# Reshaping a nanobody against a copper export regulator

A tyrosine on a short strand of the Piscirickettsia salmonis copper export regulator marked this site, with the nanobody's CDR2 gathered around it and helices lying alongside. Every structure and outcome here was computed, not measured.

Target sequence: MAIRFYEKKGLLPKARRAANGYRYYHADVLKQLSLINNAKKAGFSLAEVRELIDLSQAKEKTASAVKKQLAEKITEVKEKITALMAVERSLTHLNATCSGQMPASVCPIIQKLSSNKKAEDG

Starting nanobody: QVQLQESGGGLVQAGGSLRLSCAASGRTDSIPWMAWFRQTPGKEREFVAAISTKEPILLYADSVKGRLTISRGNAKNTVSLQMNVLKPDDTAVYYCAAFPELTLDGSAYWGQGTQVTVSS

Folding the sequences together gives this model.
Amino acid sequence: MAIRFYEKKGLLPKARRAANGYRYYHADVLKQLSLINNAKKAGFSLAEVRELIDLSQAKEKTASAVKKQLAEKITEVKEKITALMAVERSLTHLNATCSGQMPASVCPIIQKLSSNKKAEDG
Amino acid sequence: QVQLQESGGGLVQAGGSLRLSCAASGRTDSIPWMAWFRQTPGKEREFVAAISTKEPILLYADSVKGRLTISRGNAKNTVSLQMNVLKPDDTAVYYCAAFPELTLDGSAYWGQGTQVTVSS
């Protein structure tokens, strides 16, 4: 699934065609697939994954320019870590509000997940 | 649970050919990739080639492109590696692998390996 999708999104090089109609890729694609998969697991969007791939290839940029781009990406990663920690705290709190000794219809977890995007009065 | 059985290894003179085969058995319906790797003593396993079981897609290492050809075998759930114009540097244990996801870090099922020896 993923190889052709990522090629179409510009995350992998274009395949070459064999005489029998097969698409073939250079084995370096395996390294790029690993980077893509790891970044997606960390919560990066495809646009952010593209930026990481561009940095890893360091095309025709000065060392100063590469360092600046890396510093900006580090800041973005720190922001994602902070956001994920907030999500983890919220899920932990929700899990603690339900004893598991009640019908699902009155469970605070189910009620919160089922609610519309309205603020409590709040 | 996937079991892999390689066959076809052996001794051959430089410039010769061999055809390796790998048969997969067990729960093969969720394995979209089969591949060949090789290993010489003291070195890490080196990727050789992979073929998708779902789509007409191939991967090759640069070092073997044009000489080694992965294809689907004659029997169901088999793959072959046709090895032509063999060089002494191709001497290695060749391993078949089956991958749920084709990544260098991913889990794979491995065969026992088959020795290929190319004499000068």
């Amino acid at each position: 699934m993923a190889i052709r999708f990522y090629e179409k999104k510009g995350l992998l090089p274009k395949a070459r065609r064999a005489a029998n109609g097969y698409r073939y890729y250079h084995a370096d694609v395996l390294k790029q697939l690993s980077l893509i998969n790891n970044a997606k697991k960390a919560g990066f969007s495809l646009a952010e994954v593209r930026e990481l791939i561009d940095l890893s290839q360091a095309k025709e940029k000065t060392a100063s320019a590469v360092k600046k781009q890396l510093a900006e990406k580090i800041t973005e990663v720190k922001e994602k870590i902070t956001a994920l920690m907030a999500v983890e705290r919220s899920l932990t709190h929700l899990n603690a509000t339900c004893s598991g000794q009640m019908p699902a219809s009155v469970c605070p977890i189910i009620q919160k997940l089922s609610s519309n995007k309205k603020a409590e009065d709040g | 649970q996937v079991q892999l059985q390689e066959s076809g290894g052996g001794l051959v003179q430089a410039g010769g050919s061999l055809r390796l085969s790998c048969a997969a058995s067990g729960r093969t319906d969720s394995i979209p990739w089969m591949a060949w790797f090789r290993q010489t003593p003291g070195k890490e396993r080196e990727f050789v080639a992979a073929i998708s079981t779902k789509e007409p897609i191939l991967l090759y290492a640069d070092s073997v492109k044009g000489r080694l050809t992965i294809s689907r075998g004659n029997a169901k759930n088999t793959v072959s590696l046709q090895m032509n114009v063999l060089k002494p540097d191709d001497t290695a244990v060749y391993y078949c692998a089956a991958f749920p996801e084709l990544t260098l870090d991913g889990s794979a099922y491995w065969g026992q390996g088959t020795q290929v020896t190319v004499s000068s």

Numbering runs sequentially along each chain, without an antibody scheme. That tyrosine, target Tyr22, initially met binder Ile51, Pro56 and Leu58. Binder positions 56, 58 and 60 made backbone hydrogen bonds along target Arg23, Tyr25 and Ala27, while binder Phe47, Leu59 and Leu104 touched target Leu30. All mutations were in the binder, and this design was the first lead.

## 1. Positions 58 and 102

Consider tyrosine in place of Leu58, which lay against target Tyr22, and phenylalanine in place of Leu102, which had no steady contact. Relative to the current lead, predicted affinity was lowered. No reliable pose emerged, so neither ring could be singled out.

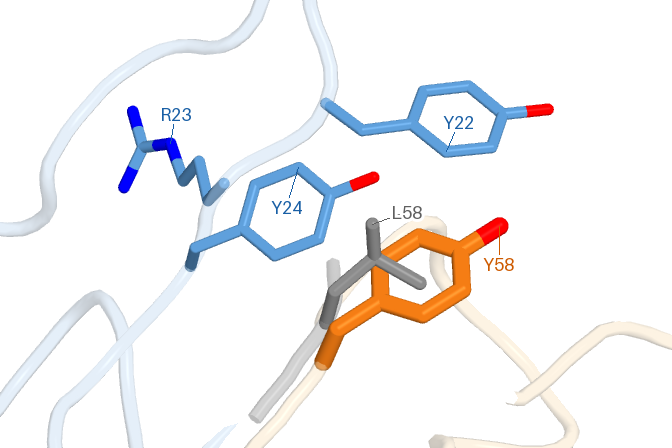
Tyrosine (orange) in place of Leu58 (gray), with target Tyr22, Arg23 and Tyr24 (blue). In every panel, a dashed line is a polar contact in that particular model; the description keeps to bonds found in a majority of the models.

## 2. Positions 57, 59, 103 and 104

This variant had leucine in place of Ile57, glutamate in place of Leu59, tyrosine in place of Thr103 and serine in place of Leu104. Ile57 had touched target Arg4 and Tyr25, both old leucines met target Leu30, and Thr103 grazed target Ser34 and Asn37. The modelled interface was likely worse than the current lead's. Its geometry was uncertain, but losing nonpolar cover over Leu30 was a plausible cost.

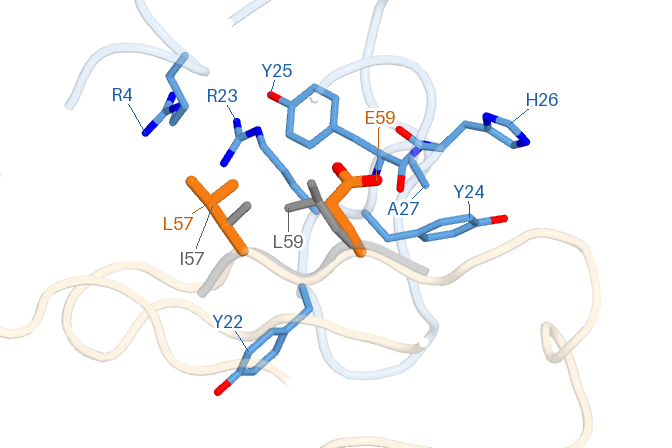
Glutamate in place of Leu59 and leucine in place of Ile57, laid onto the earlier pose near target Arg4, Tyr25 and Ala27.

## 3. Positions 55, 56, 101 and 105

Next came tryptophan in place of Glu55, aspartate in place of Pro56, asparagine in place of Glu101 and leucine in place of Asp105. Only Pro56 had been firmly engaged, with target Tyr22 and Arg23. With these mutations, affinity was expected to fall. The binder could not be placed with confidence, leaving the cause open.

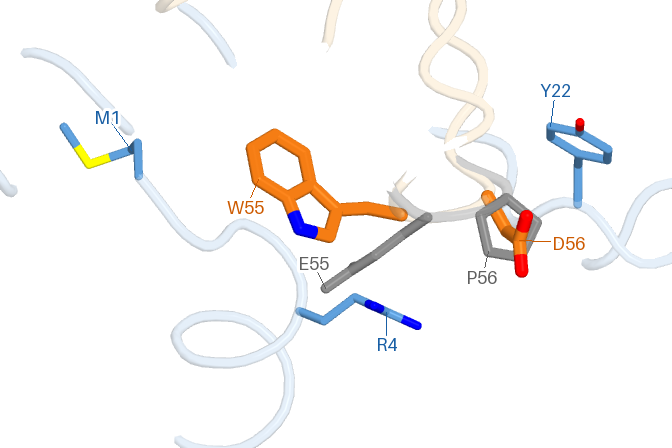
Aspartate in place of Pro56 and tryptophan in place of Glu55, with target Met1, Arg4 and Tyr22.

## 4. Positions 58 and 102

Alanine in place of Leu58, the neighbour of target Tyr22, accompanied phenylalanine in place of the unengaged Leu102. The pair weakened predicted binding and gave no dependable pose. Both a larger and a smaller residue at 58 had now fared worse, but the shared Phe102 could have explained either result.

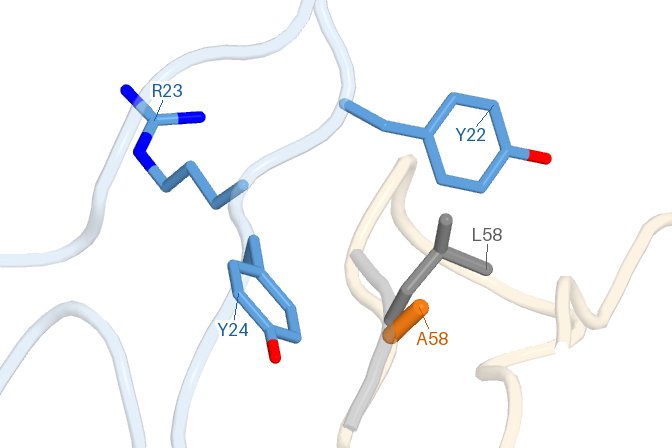
Alanine in place of Leu58, with target Tyr22, Arg23 and Tyr24.

## 5. Positions 56 and 59

Consider histidine in place of Pro56, which contacted target Tyr22 and Arg23, and isoleucine in place of Leu59, which touched only target Leu30. Predicted affinity was raised greatly, and this variant became the current lead.

His56 kept proline's contacts, while Ile59 reached target Tyr25, Ala27 and Val29 as well as Leu30. Binder Lys65 lost target Tyr24. Isoleucine branches closer to the backbone and probably fitted this nonpolar patch better, although the two mutations were not separated.

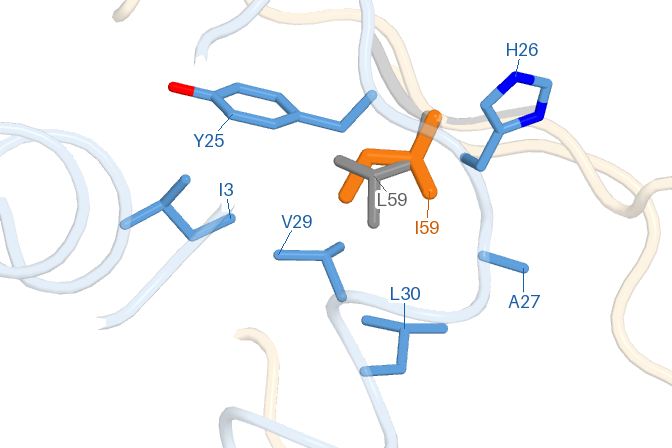
Isoleucine in place of Leu59, with target Tyr25, Ala27, Val29 and Leu30.

## 6. Positions 58 and 104

Methionine went in place of Leu58, beside target Tyr22, and lysine in place of Leu104, beside target Leu30. The modelled interface was likely equal to that of the current lead, which stayed. Met58 preserved the packing and backbone bonds, whereas Lys104 found no steady partner. The contact from 104 seemed dispensable, perhaps because other residues also covered Leu30.

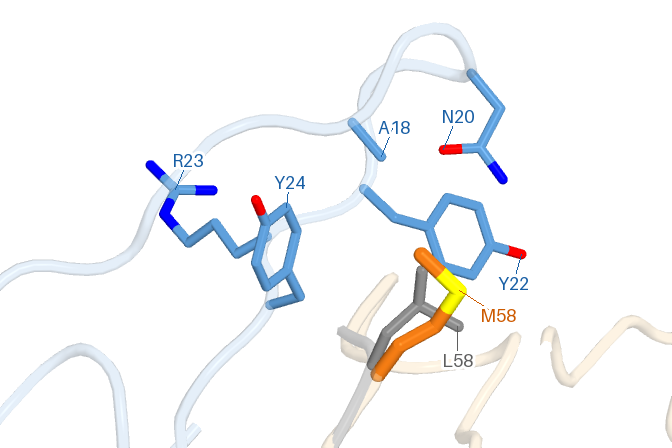
Methionine in place of Leu58, with target Tyr22, Arg23 and Tyr24.

## 7. Positions 53, 56, 57 and 59

This variant carried tryptophan in place of Thr53, arginine in place of His56, valine in place of Ile57 and leucine in place of Ile59. The first two sat by target Tyr22, Ile57 touched target Ile3, Arg4 and Tyr25, and Ile59 covered the nonpolar patch. Affinity was predicted to fall.

Contacts at 53 and 56 were unchanged, but Val57 lost Arg4 and Leu59 retained only target Leu30. Thinner packing at those positions was the likely cause.

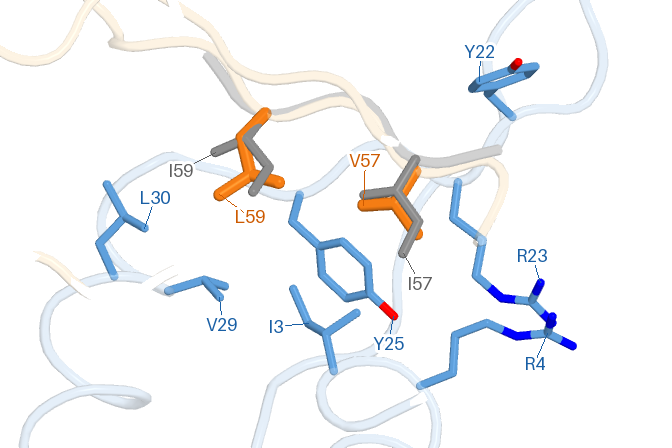
Leucine in place of Ile59 and valine in place of Ile57, with target Ile3, Arg4, Tyr25 and Leu30.

## 8. Positions 52, 57, 59 and 102

The mutations were phenylalanine in place of both Ser52 and Ile57, proline in place of Ile59 and isoleucine in place of Leu102. Ser52 had brushed target Tyr22, both old isoleucines met target Tyr25, and Leu102 touched target Leu30 in the current lead. Together they sharply weakened predicted binding. No trustworthy pose resulted, though proline may have distorted the backbone pairing with the target.

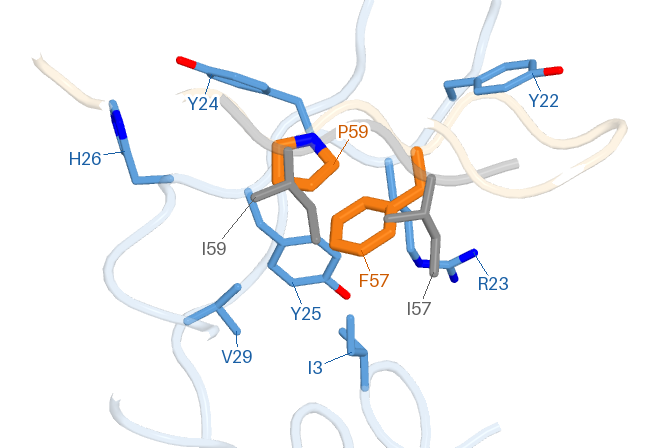
Proline in place of Ile59 and phenylalanine in place of Ile57, laid onto the earlier pose near target Ile3, Tyr25 and Val29.

## 9. Positions 57, 58, 102 and 105

Consider arginine in place of Ile57, glycine in place of Leu58, valine in place of Leu102 and glutamate in place of Asp105. The first two had lined the target strand, Leu102 met target Leu30, and Asp105 skimmed target Asn38 and Lys41. Computed affinity was lowered greatly, with no settled pose. Arginine added charge and glycine removed a side chain, plausibly undermining the packing along the strand.

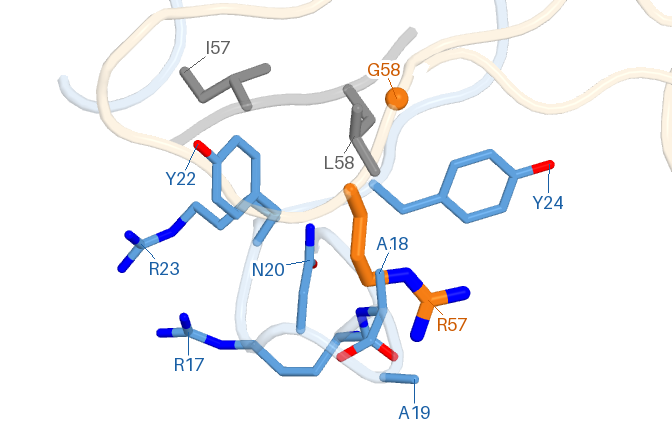
Arginine in place of Ile57 and glycine in place of Leu58, laid onto the earlier pose near target Tyr22, Arg23 and Tyr24.

## 10. Positions 56, 59, 101 and 102

Proline in place of His56 and leucine in place of Ile59 restored the original residues by target Tyr22 and Leu30. With them came aspartate in place of the unengaged Glu101 and isoleucine in place of Leu102, also by Leu30. The modelled interface was likely far worse than the current lead's, and its arrangement was unclear. Undoing the earlier gain was the simplest explanation, though CDR3 had changed too.

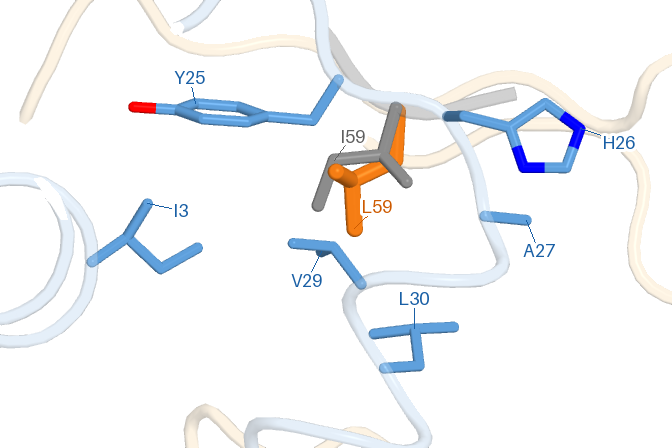
Leucine in place of Ile59, with target Tyr25, Ala27, Val29 and Leu30.

## 11. Positions 51, 56, 57 and 58

CDR2 received valine in place of Ile51, lysine in place of His56, tyrosine in place of Ile57 and arginine in place of Leu58. Ile57 had touched target Ile3, Arg4 and Tyr25, and the others surrounded target Tyr22. Affinity was expected to fall steeply. With no credible pose, disrupted packing and added positive charge near target arginines remained conjectures.

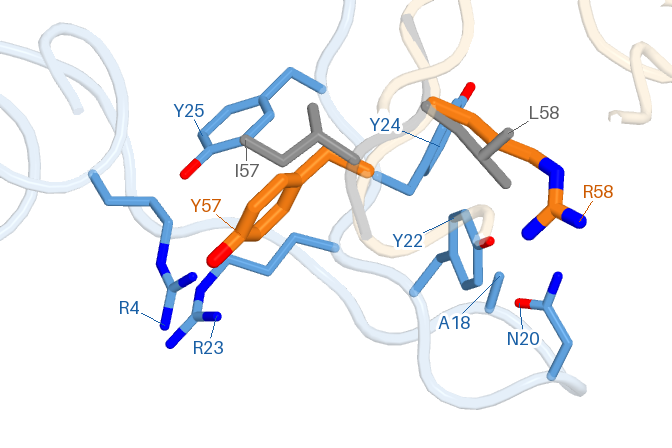
Tyrosine in place of Ile57 and arginine in place of Leu58, laid onto the earlier pose near target Arg4, Tyr22 and Tyr25.

## 12. Positions 32 and 103

Tyrosine went in place of Pro32, a CDR1 residue without steady contact, and aspartate in place of Thr103, which grazed target Asn37. The pair strengthened predicted binding and was carried forward.

Tyr32 lay against target Ile3 and hydrogen-bonded to its backbone. Asp103 met target Ser34 and Asn37, bonding to the serine. Elsewhere, binder Glu101 gained a salt bridge with target Lys41, Leu102 traded target Leu30 for Ile3 and Tyr6, and Ile57 lost target Arg4. The mutations apparently helped seat CDR3 against the helices, though their separate shares were unknown.

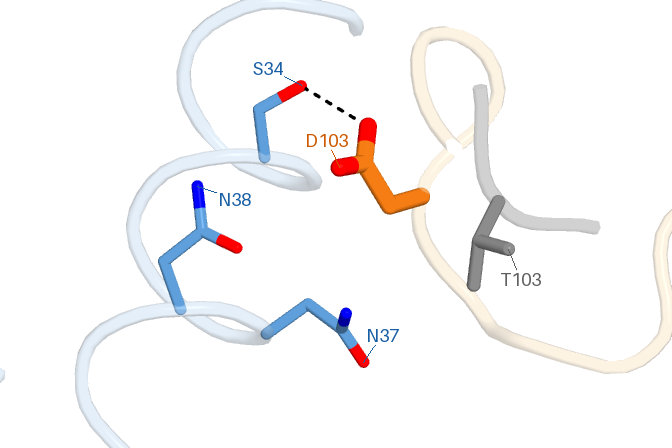
Aspartate in place of Thr103, with target Ser34, Asn37 and Asn38.

## 13. Positions 32 and 101

Consider tryptophan in place of Tyr32, on target Ile3, and aspartate in place of Glu101, which bonded to target Asn37 and Lys41. Predicted affinity was neither raised nor lowered, and the current lead stayed. Trp32 kept the packing without the hydrogen bond, Asp101 kept both polar interactions, and binder Ile57 gained target Arg23. A ring at 32 and a carboxylate at 101 seemed sufficient.

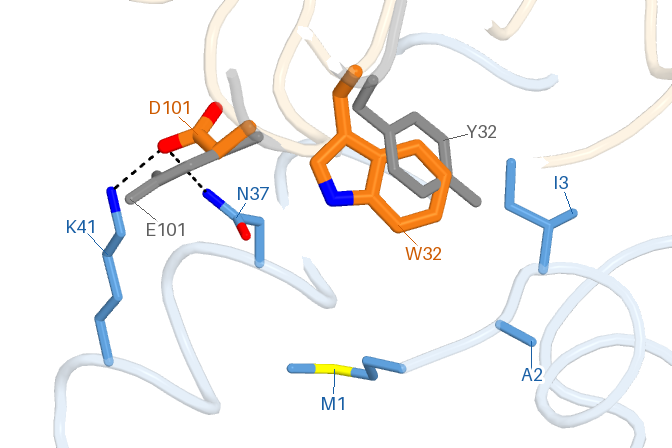
Tryptophan in place of Tyr32 and aspartate in place of Glu101, with target Ile3, Asn37 and Lys41.

## 14. Positions 101 and 105

This variant had leucine in place of Glu101, the partner of target Asn37 and Lys41, and serine in place of Asp105, which brushed target Ser34. The modelled interface was likely worse than the current lead's. Leu101 made no lasting contact, and a new hydrogen bond from Ser105 to Ser34 apparently could not repay the lost interactions.

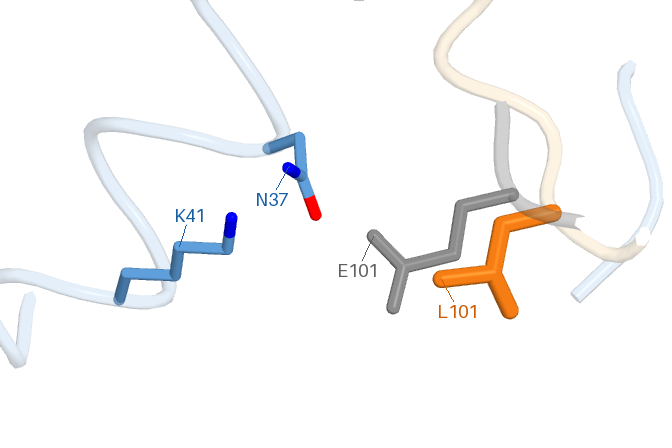
Leucine in place of Glu101, with target Asn37 and Lys41.

## 15. Positions 33 and 53

Arginine went in place of Trp33, which rested on target Ile3, and isoleucine in place of Thr53, at the edge of target Tyr22. With both, affinity was predicted to fall sharply.

Ile53 remained peripheral, while Arg33 only grazed target Leu30 and Leu33. Binder Glu55 and Ile57 gained target Arg4, but Glu101 lost its salt bridge and Leu102 left target Ile3 and Tyr6. The tryptophan may therefore have been supporting CDR3.

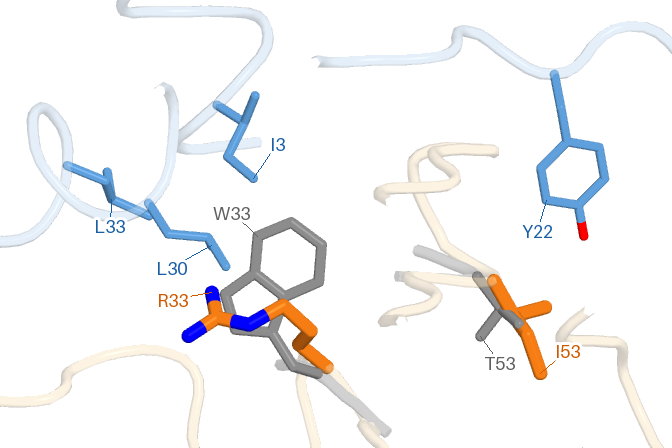
Arginine in place of Trp33 and isoleucine in place of Thr53, with target Ile3, Tyr22, Leu30 and Leu33.

## 16. Positions 32, 57, 101 and 102

The mutations were phenylalanine in place of Tyr32, leucine in place of Ile57, aspartate in place of Glu101 and isoleucine in place of Leu102. Glu101 had engaged target Asn37 and Lys41. The others shared target Ile3, with Leu102 also reaching target Tyr6, Leu33, Ile36 and Asn37. The set strengthened predicted binding and became the current lead.

Phe32 stayed on Ile3 without a hydrogen bond, Leu57 added target Arg23, Asp101 kept its partners, and Ile102 shed only Leu33. Binder Asp103 switched its hydrogen bond to target Asn37, and Asp105 took over target Ser34. A better collective fit seemed likely, with no single mutation earning the credit.

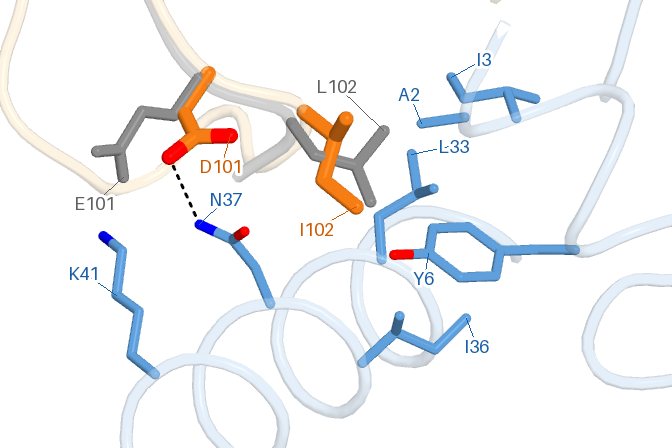
Isoleucine in place of Leu102 and aspartate in place of Glu101, with target Ile3, Tyr6, Ile36, Asn37 and Lys41.

## 17. Positions 32 and 103

Consider tyrosine in place of Phe32, on target Ile3, and glutamate in place of Asp103, against target Ser34 and Asn37. Relative to the current lead, predicted affinity was lowered.

Tyr32 merely brushed target Ala2. Glu103 kept Asn37 and reached target Lys41, and binder Leu57 gained target Tyr24, but Asp101 lost its bond to Asn37 and Ile102 lost target Tyr6. The longer acid may have displaced its neighbours, although the change at 32 could also have contributed.

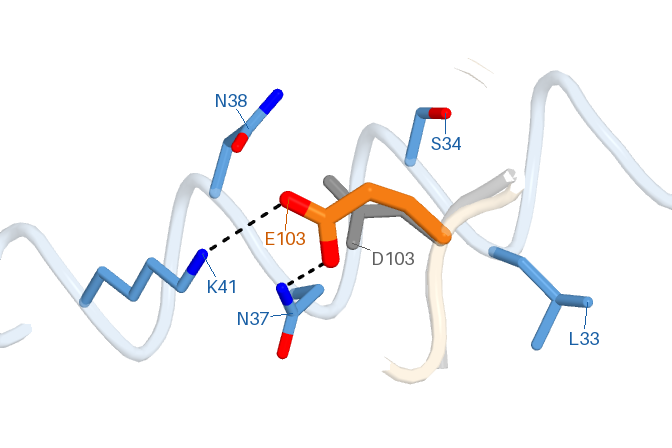
Glutamate in place of Asp103, with target Ser34, Asn37 and Lys41.

## What this target wants from a binder

Variant 16 was the best overall, carrying Phe32, His56, Leu57, Ile59, Asp101, Ile102 and Asp103. It was predicted to bind far better than the start, with moderate confidence in its modelled interface.

Final nanobody: QVQLQESGGGLVQAGGSLRLSCAASGRTDSIFWMAWFRQTPGKEREFVAAISTKEHLLIYADSVKGRLTISRGNAKNTVSLQMNVLKPDDTAVYYCAAFPDIDLDGSAYWGQGTQVTVSS

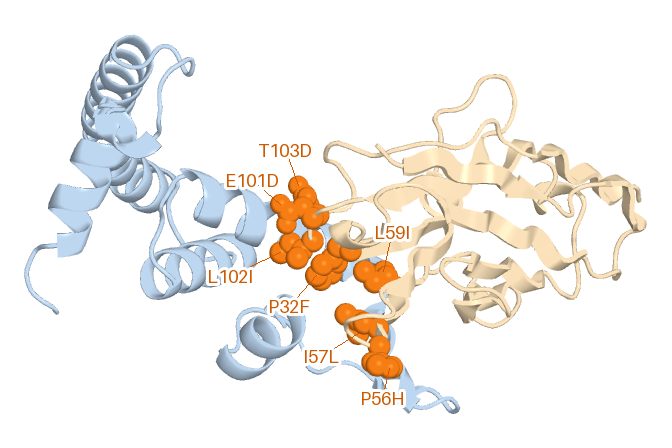
The final complex, with the target pale blue, the binder pale orange and side chains differing from the start as orange spheres.

The predictions favored backbone pairing from binder positions 56, 58 and 60, backed by aliphatic side chains: leucine or isoleucine at 57, leucine or methionine at 58 against target Tyr22, and isoleucine at 59 among target Tyr25, Ala27, Val29 and Leu30.

Toward the helices, they favored an aromatic residue at binder position 32 on target Ile3, a retained Trp33, and a branched nonpolar residue at 102 against target Ile3, Tyr6 and Ile36. Either acid at 101 suited target Lys41, while the shorter aspartate appeared preferable at 103, beside target Ser34 and Asn37.

They disfavored variants that put charge, aromatic rings, glycine or proline at binder positions 57 to 59, removed the acid at 101, or put arginine at 33. Because the mutations always came in groups, these preferences were inferred from combinations.